# A Minibinder Against the Loops of a Lipocalin-like Protein

The starting design was a 74-residue minibinder that set two strands and several loops against a lipocalin-like protein from Bacteroidota. All structures and binding effects here were computed, not measured.

The target: MKILPFVLVLFLFVSCHSKNDITGNWMMHQVLQSGQDVTADHNPHGDRYIIFKADSTFESGGQPFGKNTGKYSYNATEGTLFLDSDTGPEDNSHWKVTLTKDTMHWQGYGSDWADAFEIINVRE

The starting binder: MEYEVYVRAVDADDEVVVSARIRARRKEDALAELRAILEEHDPAGVVVRVEGGAFQPVSPDPDAAVETVDELLN

A model of the two together, with the target as the first chain:
């Protein structure tokens, strides 16, 4: 009877995350606002980061925004990311995400000002 | 008309030391409160948000921050 091989394979498949898994450590490489590179203002020390954890929580930090934590929702099929900040809805954000190799491109959406922002994150 | 400014300020260790919503009927009152917060905490980094916009970095220097937010509230 082949129950053990099926059970092992099933647990391995259940343990695997999405093929487009964004979990891990990411450094903010570049920020564009209406096509203009504003990285010097948004990441003046090159230390801004975001960590996506397997339990659907995130941590971000670096000057000048500081440490932030919360929950995230990532839909790999739609390429959508929602950051639900622990500090309240004013800190929430919505992004269209394109993942290529070790880079993750974020395009803000949901308003004219959000549409202007793009972020290029690189896996650490 | 009511002015609203959300300010977030961090110290040199990346810890948030201010997270405040400023509301005032007069722009000058909102700007004065922002100045007082920044003078009190002397932060290393500051971001602000006005009228449904994105959080944007501003100088932690109170005079420069007030000038920037004054322009954003126009």
């Amino acid at each position: 009877m082949k129950i053990l091989p099926f059970v092992l394979v099933l647990f391995l498949f259940v343990s695997c995350h999405s093929k487009n898994d964004i979990t891990g450590n990411w450094m903010m490489h570049q920020v564009l606002q209406s096509g203009q590179d504003v990285t010097a203002d948004h990441n003046p020390h090159g230390d801004r980061y975001i960590i996506f954890k397997a339990d659907s929580t995130f941590e971000s930090g670096g000057q000048p925004f500081g440490k932030n934590t919360g929950k995230y929702s990532y839909n790999a099929t739609e390429g959508t990311l929602f950051l639900d900040s622990d500090t309240g809805p004013e800190d929430n954000s919505h992004w269209k995400v394109t993942l290529t190799k070790d880079t993750m491109h974020w395009q803000g959406y949901g308003s004219d000002w959000a549409d202007a922002f793009e972020i290029i994150n690189v896996r650490e | 008309m009511e002015y609203e400014v959300y300010v977030r300020a961090v110290d040199a260790d990346d810890e948030v030391v201010v997270s405040a919503r400023i509301r005032a009927r007069r722009k000058e009152d909102a700007l004065a409160e922002l100045r007082a917060i920044l003078e009190e905490h002397d932060p290393a980094g500051v971001v602000v948000r006005v009228e449904g916009g994105a959080f944007q970095p501003v100088s932690p220097d109170p005079d420069a921050a007030v000038e920037t937010v004054d322009e954003l509230l126009n």

The binder's Val10, Val47 and Asp14 lay along the target loop from Gly62 to Lys67. Its Tyr6 and Arg49 met the target's acidic Glu90–Asp91 patch, and its Arg8 bridged the two regions. Each round edited the parent, meaning the best binder so far.

## The central strands and their flanks

Round one changed Arg8 to His and Val46 to Leu. Arg8 had hydrogen-bonded to the backbone of target Phe65 and Lys67 and formed a salt bridge with Asp91, while Val46 grazed target Pro64. Given these edits, the binder was predicted to bind worse. His8 kept only the Phe65 bond, probably being too short and too weakly charged to span both regions, and binder Val10 slipped off target Pro64.

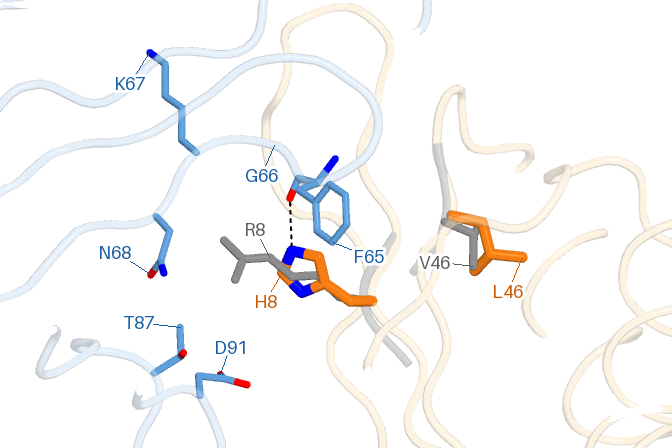
Arg8 to His and Val46 to Leu, with old side chains gray, new ones orange, and target residues including Phe65 and Asp91 blue. Throughout, dashed lines are the polar contacts of just the one model drawn; only those that persist from model to model count as bonds in the text.

Round two changed Val46 to Gly, beside target Pro64, and Gln56 to Ser, which replaced a residue with no lasting contact. The variant showed sharply reduced predicted binding. No reliable pose emerged, and the sparse original contacts did not explain why.

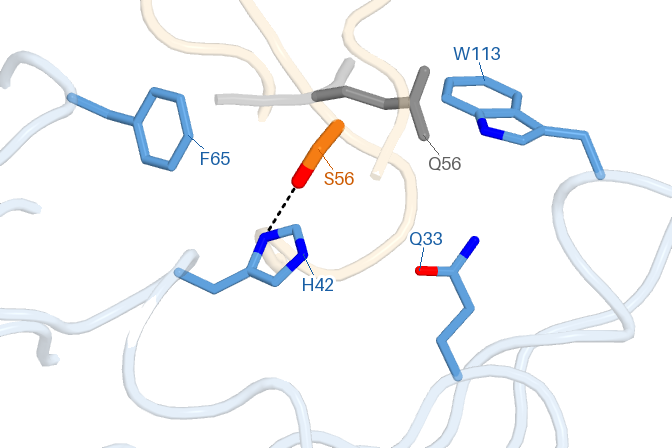
Gln56 to Ser, with target His42, Phe65 and Trp113.

Round three changed Asp14 to Glu and Val47 to Ile. Asp14 had bonded to the backbone of target Gly62 and Lys67, and Val47 rested on target Pro64 and Phe65. The prediction suggested a looser hold than the parent's. Glu14 kept those bonds but approached target Asp47, possibly causing repulsion, while binder Ile47 and Val10 both lost target Pro64.

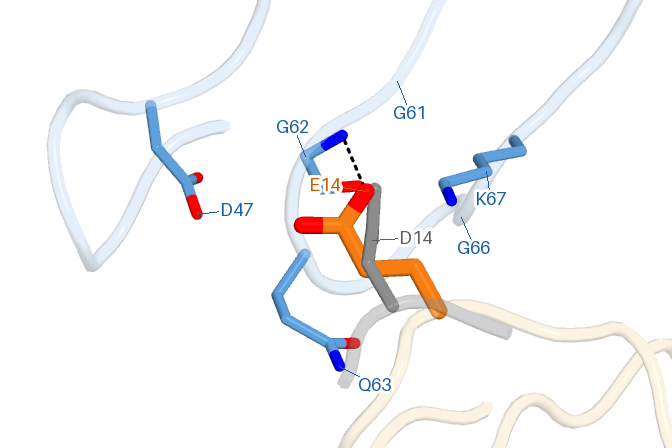
Asp14 to Glu, with target Asp47, Gly62 and Lys67.

Round four changed Arg49 to Phe and Ala54 to Pro. Arg49 had bonded to target Glu90's backbone, and Ala54 lay against target Trp113 and Phe117. Following these edits, the modelled complex was less stable. Pro54 preserved its packing but Phe49 found no steady partner, suggesting that the lost arginine bond mattered.

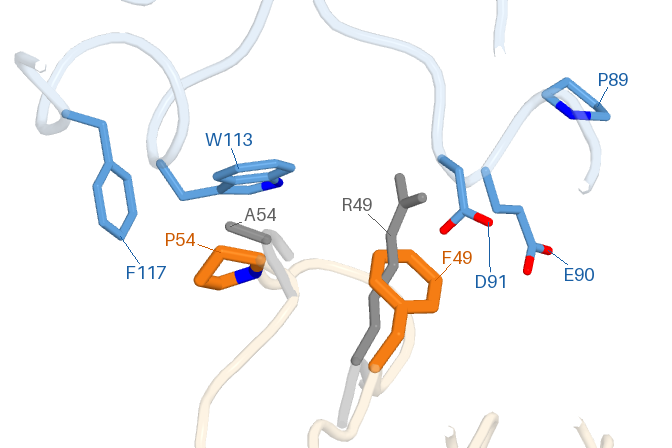
Arg49 to Phe and Ala54 to Pro, with target Glu90, Trp113 and Phe117.

Round five changed Ala12 to Gln and Gly52 to Met, at positions that had brushed target Gln63 and Trp113 respectively. Predicted binding trailed the parent's by far. The variant had no dependable placement, perhaps because these margins lacked room for longer side chains.

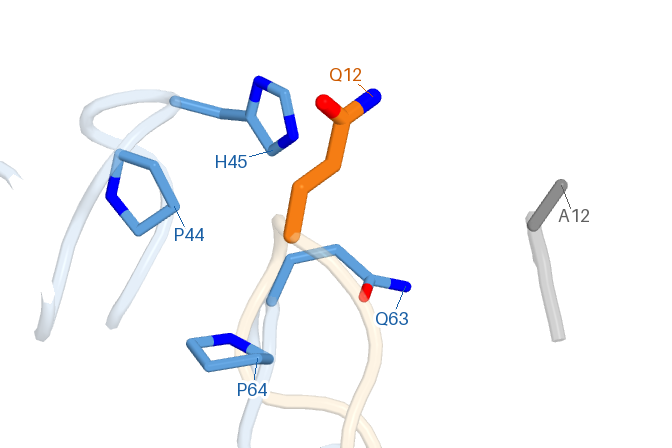
Ala12 to Gln, overlaid on the parent's pose, with target Gln63 and Pro64.

Round six changed Gly52 to Val, beside target Trp113, and Phe55 to Tyr. Phe55 had lightly touched target His42, Phe65, Glu90 and Asp91. With this pair, the binder was expected to bind far worse. Its pose was uncertain; valine may have strained the loop, or the added hydroxyl may have fitted poorly.

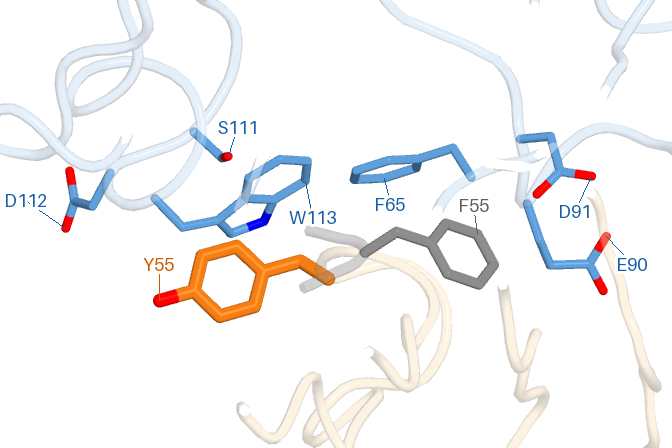
Phe55 to Tyr, overlaid on the parent's pose, with target Phe65, Glu90 and Asp91.

## Along the target's Gly62–Lys67 loop

Round seven changed Val10 to Pro and Ala44 to Ser. Val10 had rested on target Pro64 and Gly66, and Ala44 skimmed target Gln63. The variant showed improved predicted binding and became the parent. Pro10 covered target Gln63 through Gly66, and Ser44 hydrogen-bonded to Gln63. Binder Val16 gained target Gly66, although binder Pro57 lost target Phe65. Proline's compact ring plausibly suited this loop, but neither edit was tested alone.

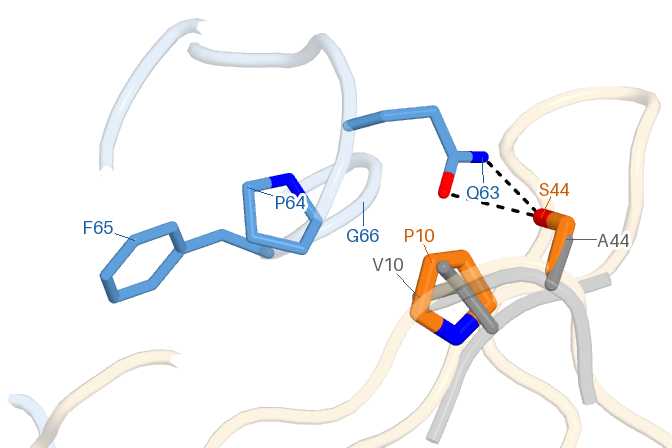
Val10 to Pro and Ala44 to Ser, with target Gln63 through Gly66.

Round eight changed Glu15 to Tyr and Val47 to Met. Glu15 by then only grazed target Lys67, while Val47 still met target Pro64 and Phe65. This variant seemed likely to bind far less tightly than the parent. Its predicted placement was unreliable, possibly because methionine fitted poorly in valine's space or a helpful negative charge was gone.

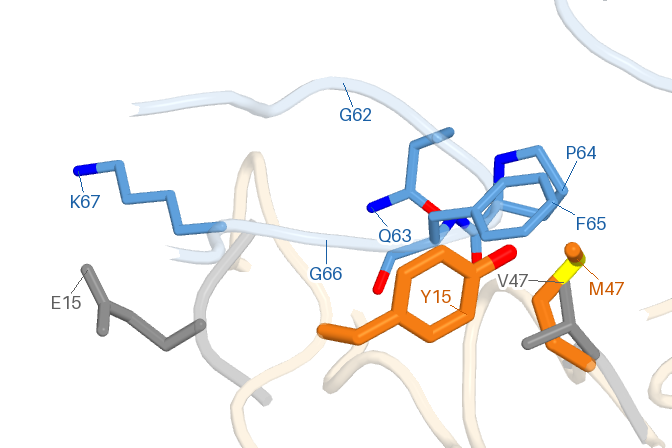
Glu15 to Tyr and Val47 to Met, overlaid on the parent's pose, with target Pro64, Phe65 and Lys67.

Round nine changed Tyr6 to Arg and Asp14 to Val. Tyr6 had leaned on target Glu90, and Asp14 bonded to target Gly62 and Lys67. Afterward, the computed complex was much less stable, with no clear pose. Valine's side chain cannot hydrogen-bond, which may have outweighed any attraction between arginine and the acidic patch.

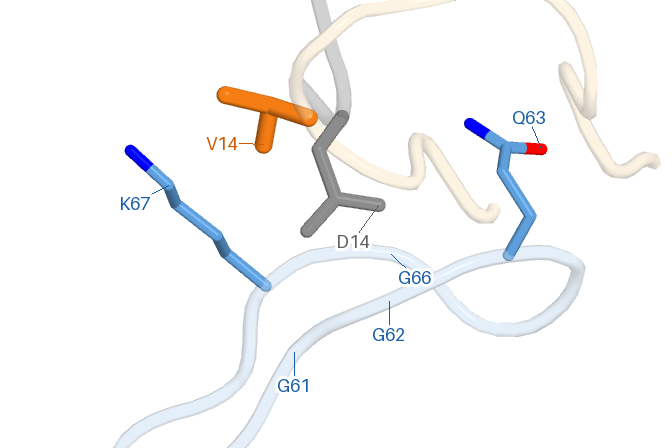
Asp14 to Val, overlaid on the parent's pose, with target Gly62 and Lys67.

Round ten changed Asp14 to His, opposite target Gly62, and Phe55 to Ile, where the ring had settled against target Glu90 and Asp91. Predicted binding fell far behind the parent's. No convincing arrangement appeared; histidine may have missed aspartate's bonding geometry, and isoleucine lacked the flat ring.

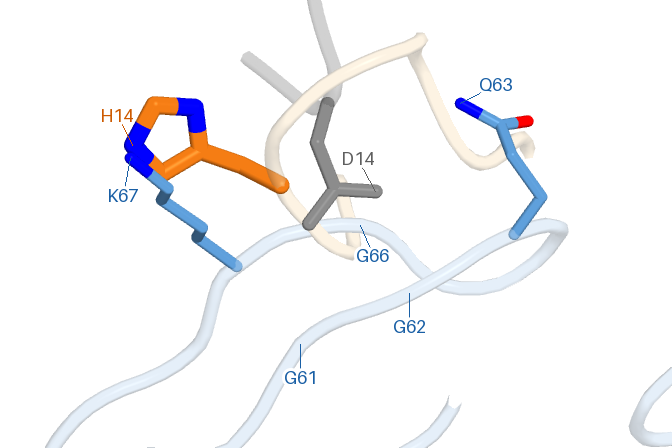
Asp14 to His, overlaid on the parent's pose, with target Gly62 and Gly66.

Round eleven changed Glu15 to Trp, near target Lys67, and Val47 to Lys, against target Pro64 and Phe65. Given both, the binder was predicted to bind far worse and had no trustworthy pose. A charge against those nonpolar rings was probably costly, although this variant, like round eight's, also traded Glu15 for an aromatic residue.

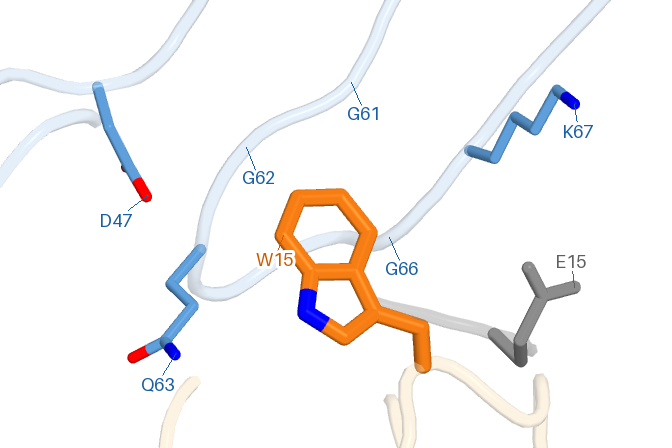
Glu15 to Trp, with target Asp47 and Lys67.

Round twelve changed Asp14 to Leu, again opposite target Gly62, and Pro57 to Leu. Pro57 had nestled against target Asp41, His42 and Pro64. The variant showed greatly reduced computed binding. Its position was unresolved, perhaps reflecting the loss of both a polar anchor and a rigid loop residue.

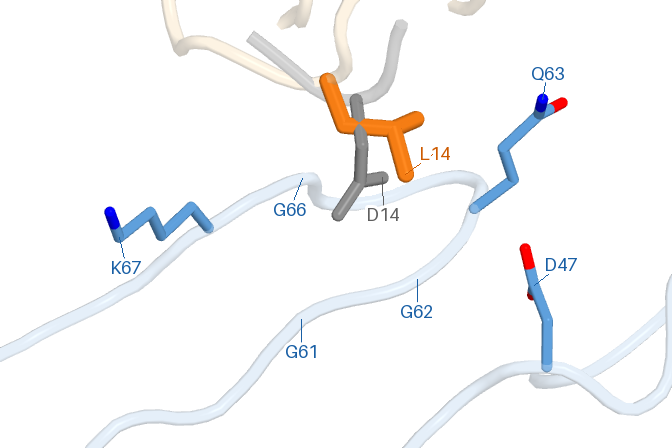
Asp14 to Leu, with target Gly62, Gly66 and Lys67.

## The rim and beyond

Round thirteen changed His41 to Tyr and Ala64 to Glu in the binder's helices, where neither residue had steadily touched the target. The prediction suggested tighter binding, and both edits were carried forward. Neither new residue made lasting contact, but binder Arg8 gained a hydrogen bond to target Thr87, and binder Asp14 gained one to target Gln63. The benefit was presumably indirect.

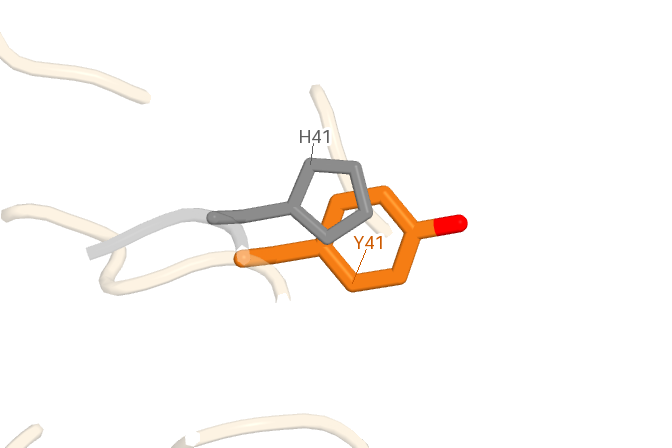
His41 to Tyr, with no target residue near enough to draw.

Round fourteen changed Val18 to Ala and Ser44 to Ala. Val18 had no regular target partner, whereas Ser44 bonded to target Gln63. Following these edits, the modelled complex was more stable, and the variant became the parent. Ala18 stayed off the interface, and Ala44 merely brushed Gln63. Binder Asp14, Gly45 and Phe55 each lost an interaction, with target Lys67, Gln63 and Glu90 respectively. The contacts did not explain the gain, but the serine bond appeared dispensable.

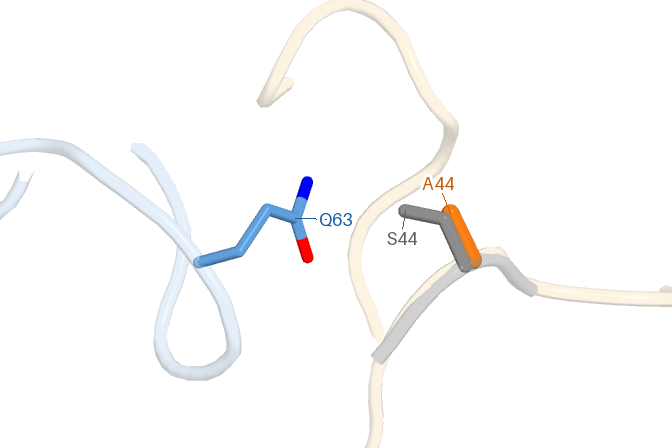
Ser44 to Ala, with target Gln63.

## The acidic patch and the neighbouring loop

Round fifteen changed Tyr6 to Val and Arg8 to Glu. Both old residues had bonded to target Asp91, with Arg8 also holding target Phe65, Lys67 and Thr87. Predicted binding trailed the parent's by a wide margin. No firm pose remained, plausibly because glutamate repelled the acidic patch and valine lacked tyrosine's reach and hydroxyl.

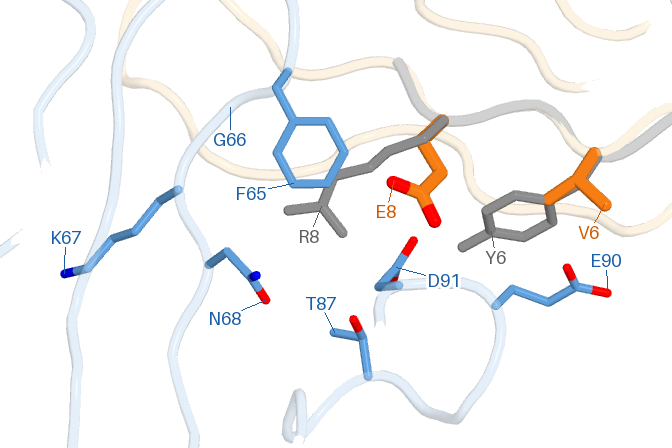
Tyr6 to Val and Arg8 to Glu, overlaid on the parent's pose, with target Thr87, Glu90 and Asp91.

Round sixteen changed Gly45 to Lys and Arg49 to Phe. Gly45 had skimmed target Gln63 and Pro64, while Arg49 held target Glu90 through a salt bridge and a backbone bond. So edited, the binder was expected to bind far worse, and it could not be placed reliably. Phenylalanine could make neither bond, and round four's milder loss hinted that lysine added a cost, though the parents differed.

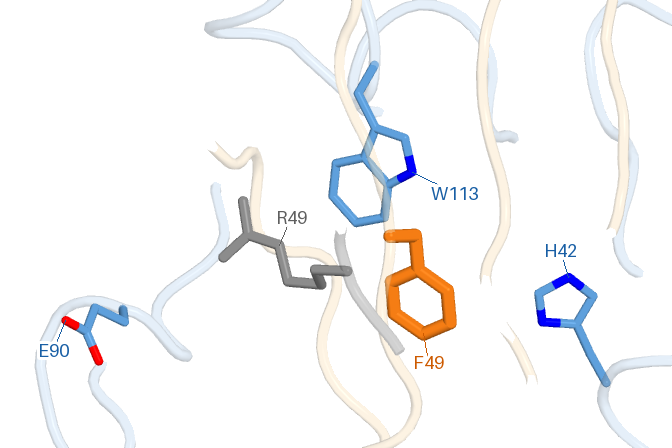
Arg49 to Phe, with target His42, Glu90 and Trp113.

Round seventeen changed Ala12 to Ser and Asp14 to Leu. Ala12 had grazed target Gln63, and Asp14 bonded to target Gly62, Gln63 and Lys67. The variant showed much weaker predicted binding and no settled pose. Losing aspartate's bonds was a likely cause; every replacement there fared worse, though always alongside another edit.

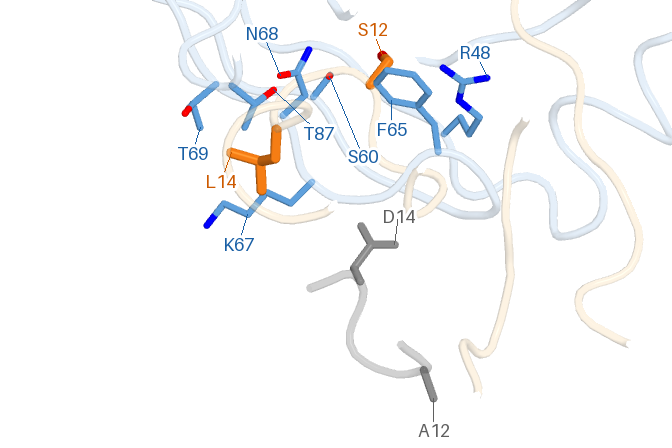
Ala12 to Ser and Asp14 to Leu, overlaid on the parent's pose, with target Phe65, Lys67 and Asn68.

## The whole interface

The best design came from round fourteen. It carried Val10 to Pro, Val18 to Ala, His41 to Tyr and Ala64 to Glu, and was predicted to bind far better than the start, with a confidently modelled interface.

Its sequence: MEYEVYVRAPDADDEVVASARIRARRKEDALAELRAILEEYDPAGVVVRVEGGAFQPVSPDPDEAVETVDELLN

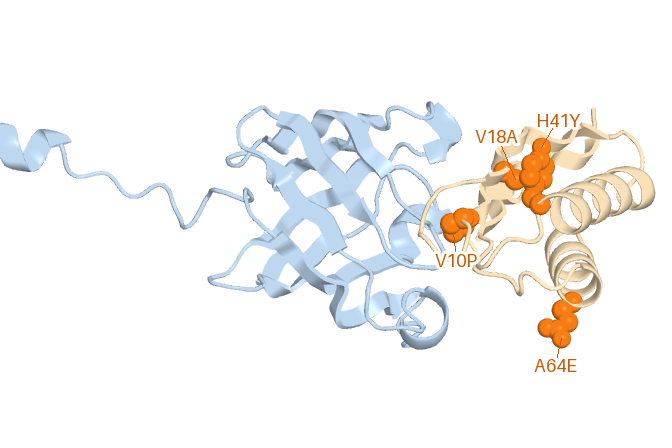
The final complex, with the target pale blue, the binder pale orange, and side chains that differ from the start as orange spheres.

Facing the target's acidic patch, the predictions favored long hydrogen-bond donors: binder Tyr6 and Arg8 at target Asp91, and binder Arg21 and Arg49 at target Glu90. Along the target loop, they favored a short acid at binder position 14 and compact nonpolar residues, Pro10 and Val47, against target Pro64 and Phe65. On the flank, the binder's small Gly52 and Ala54 met target Trp113, while its Phe55 and Pro57 supplied ring packing.

Because edits came in pairs, these preferences remained inferences. The predictions argued against replacing the binder's Arg8, Arg49 or Asp14, adding bulk or charge at position 47, and enlarging the glycines at the rim.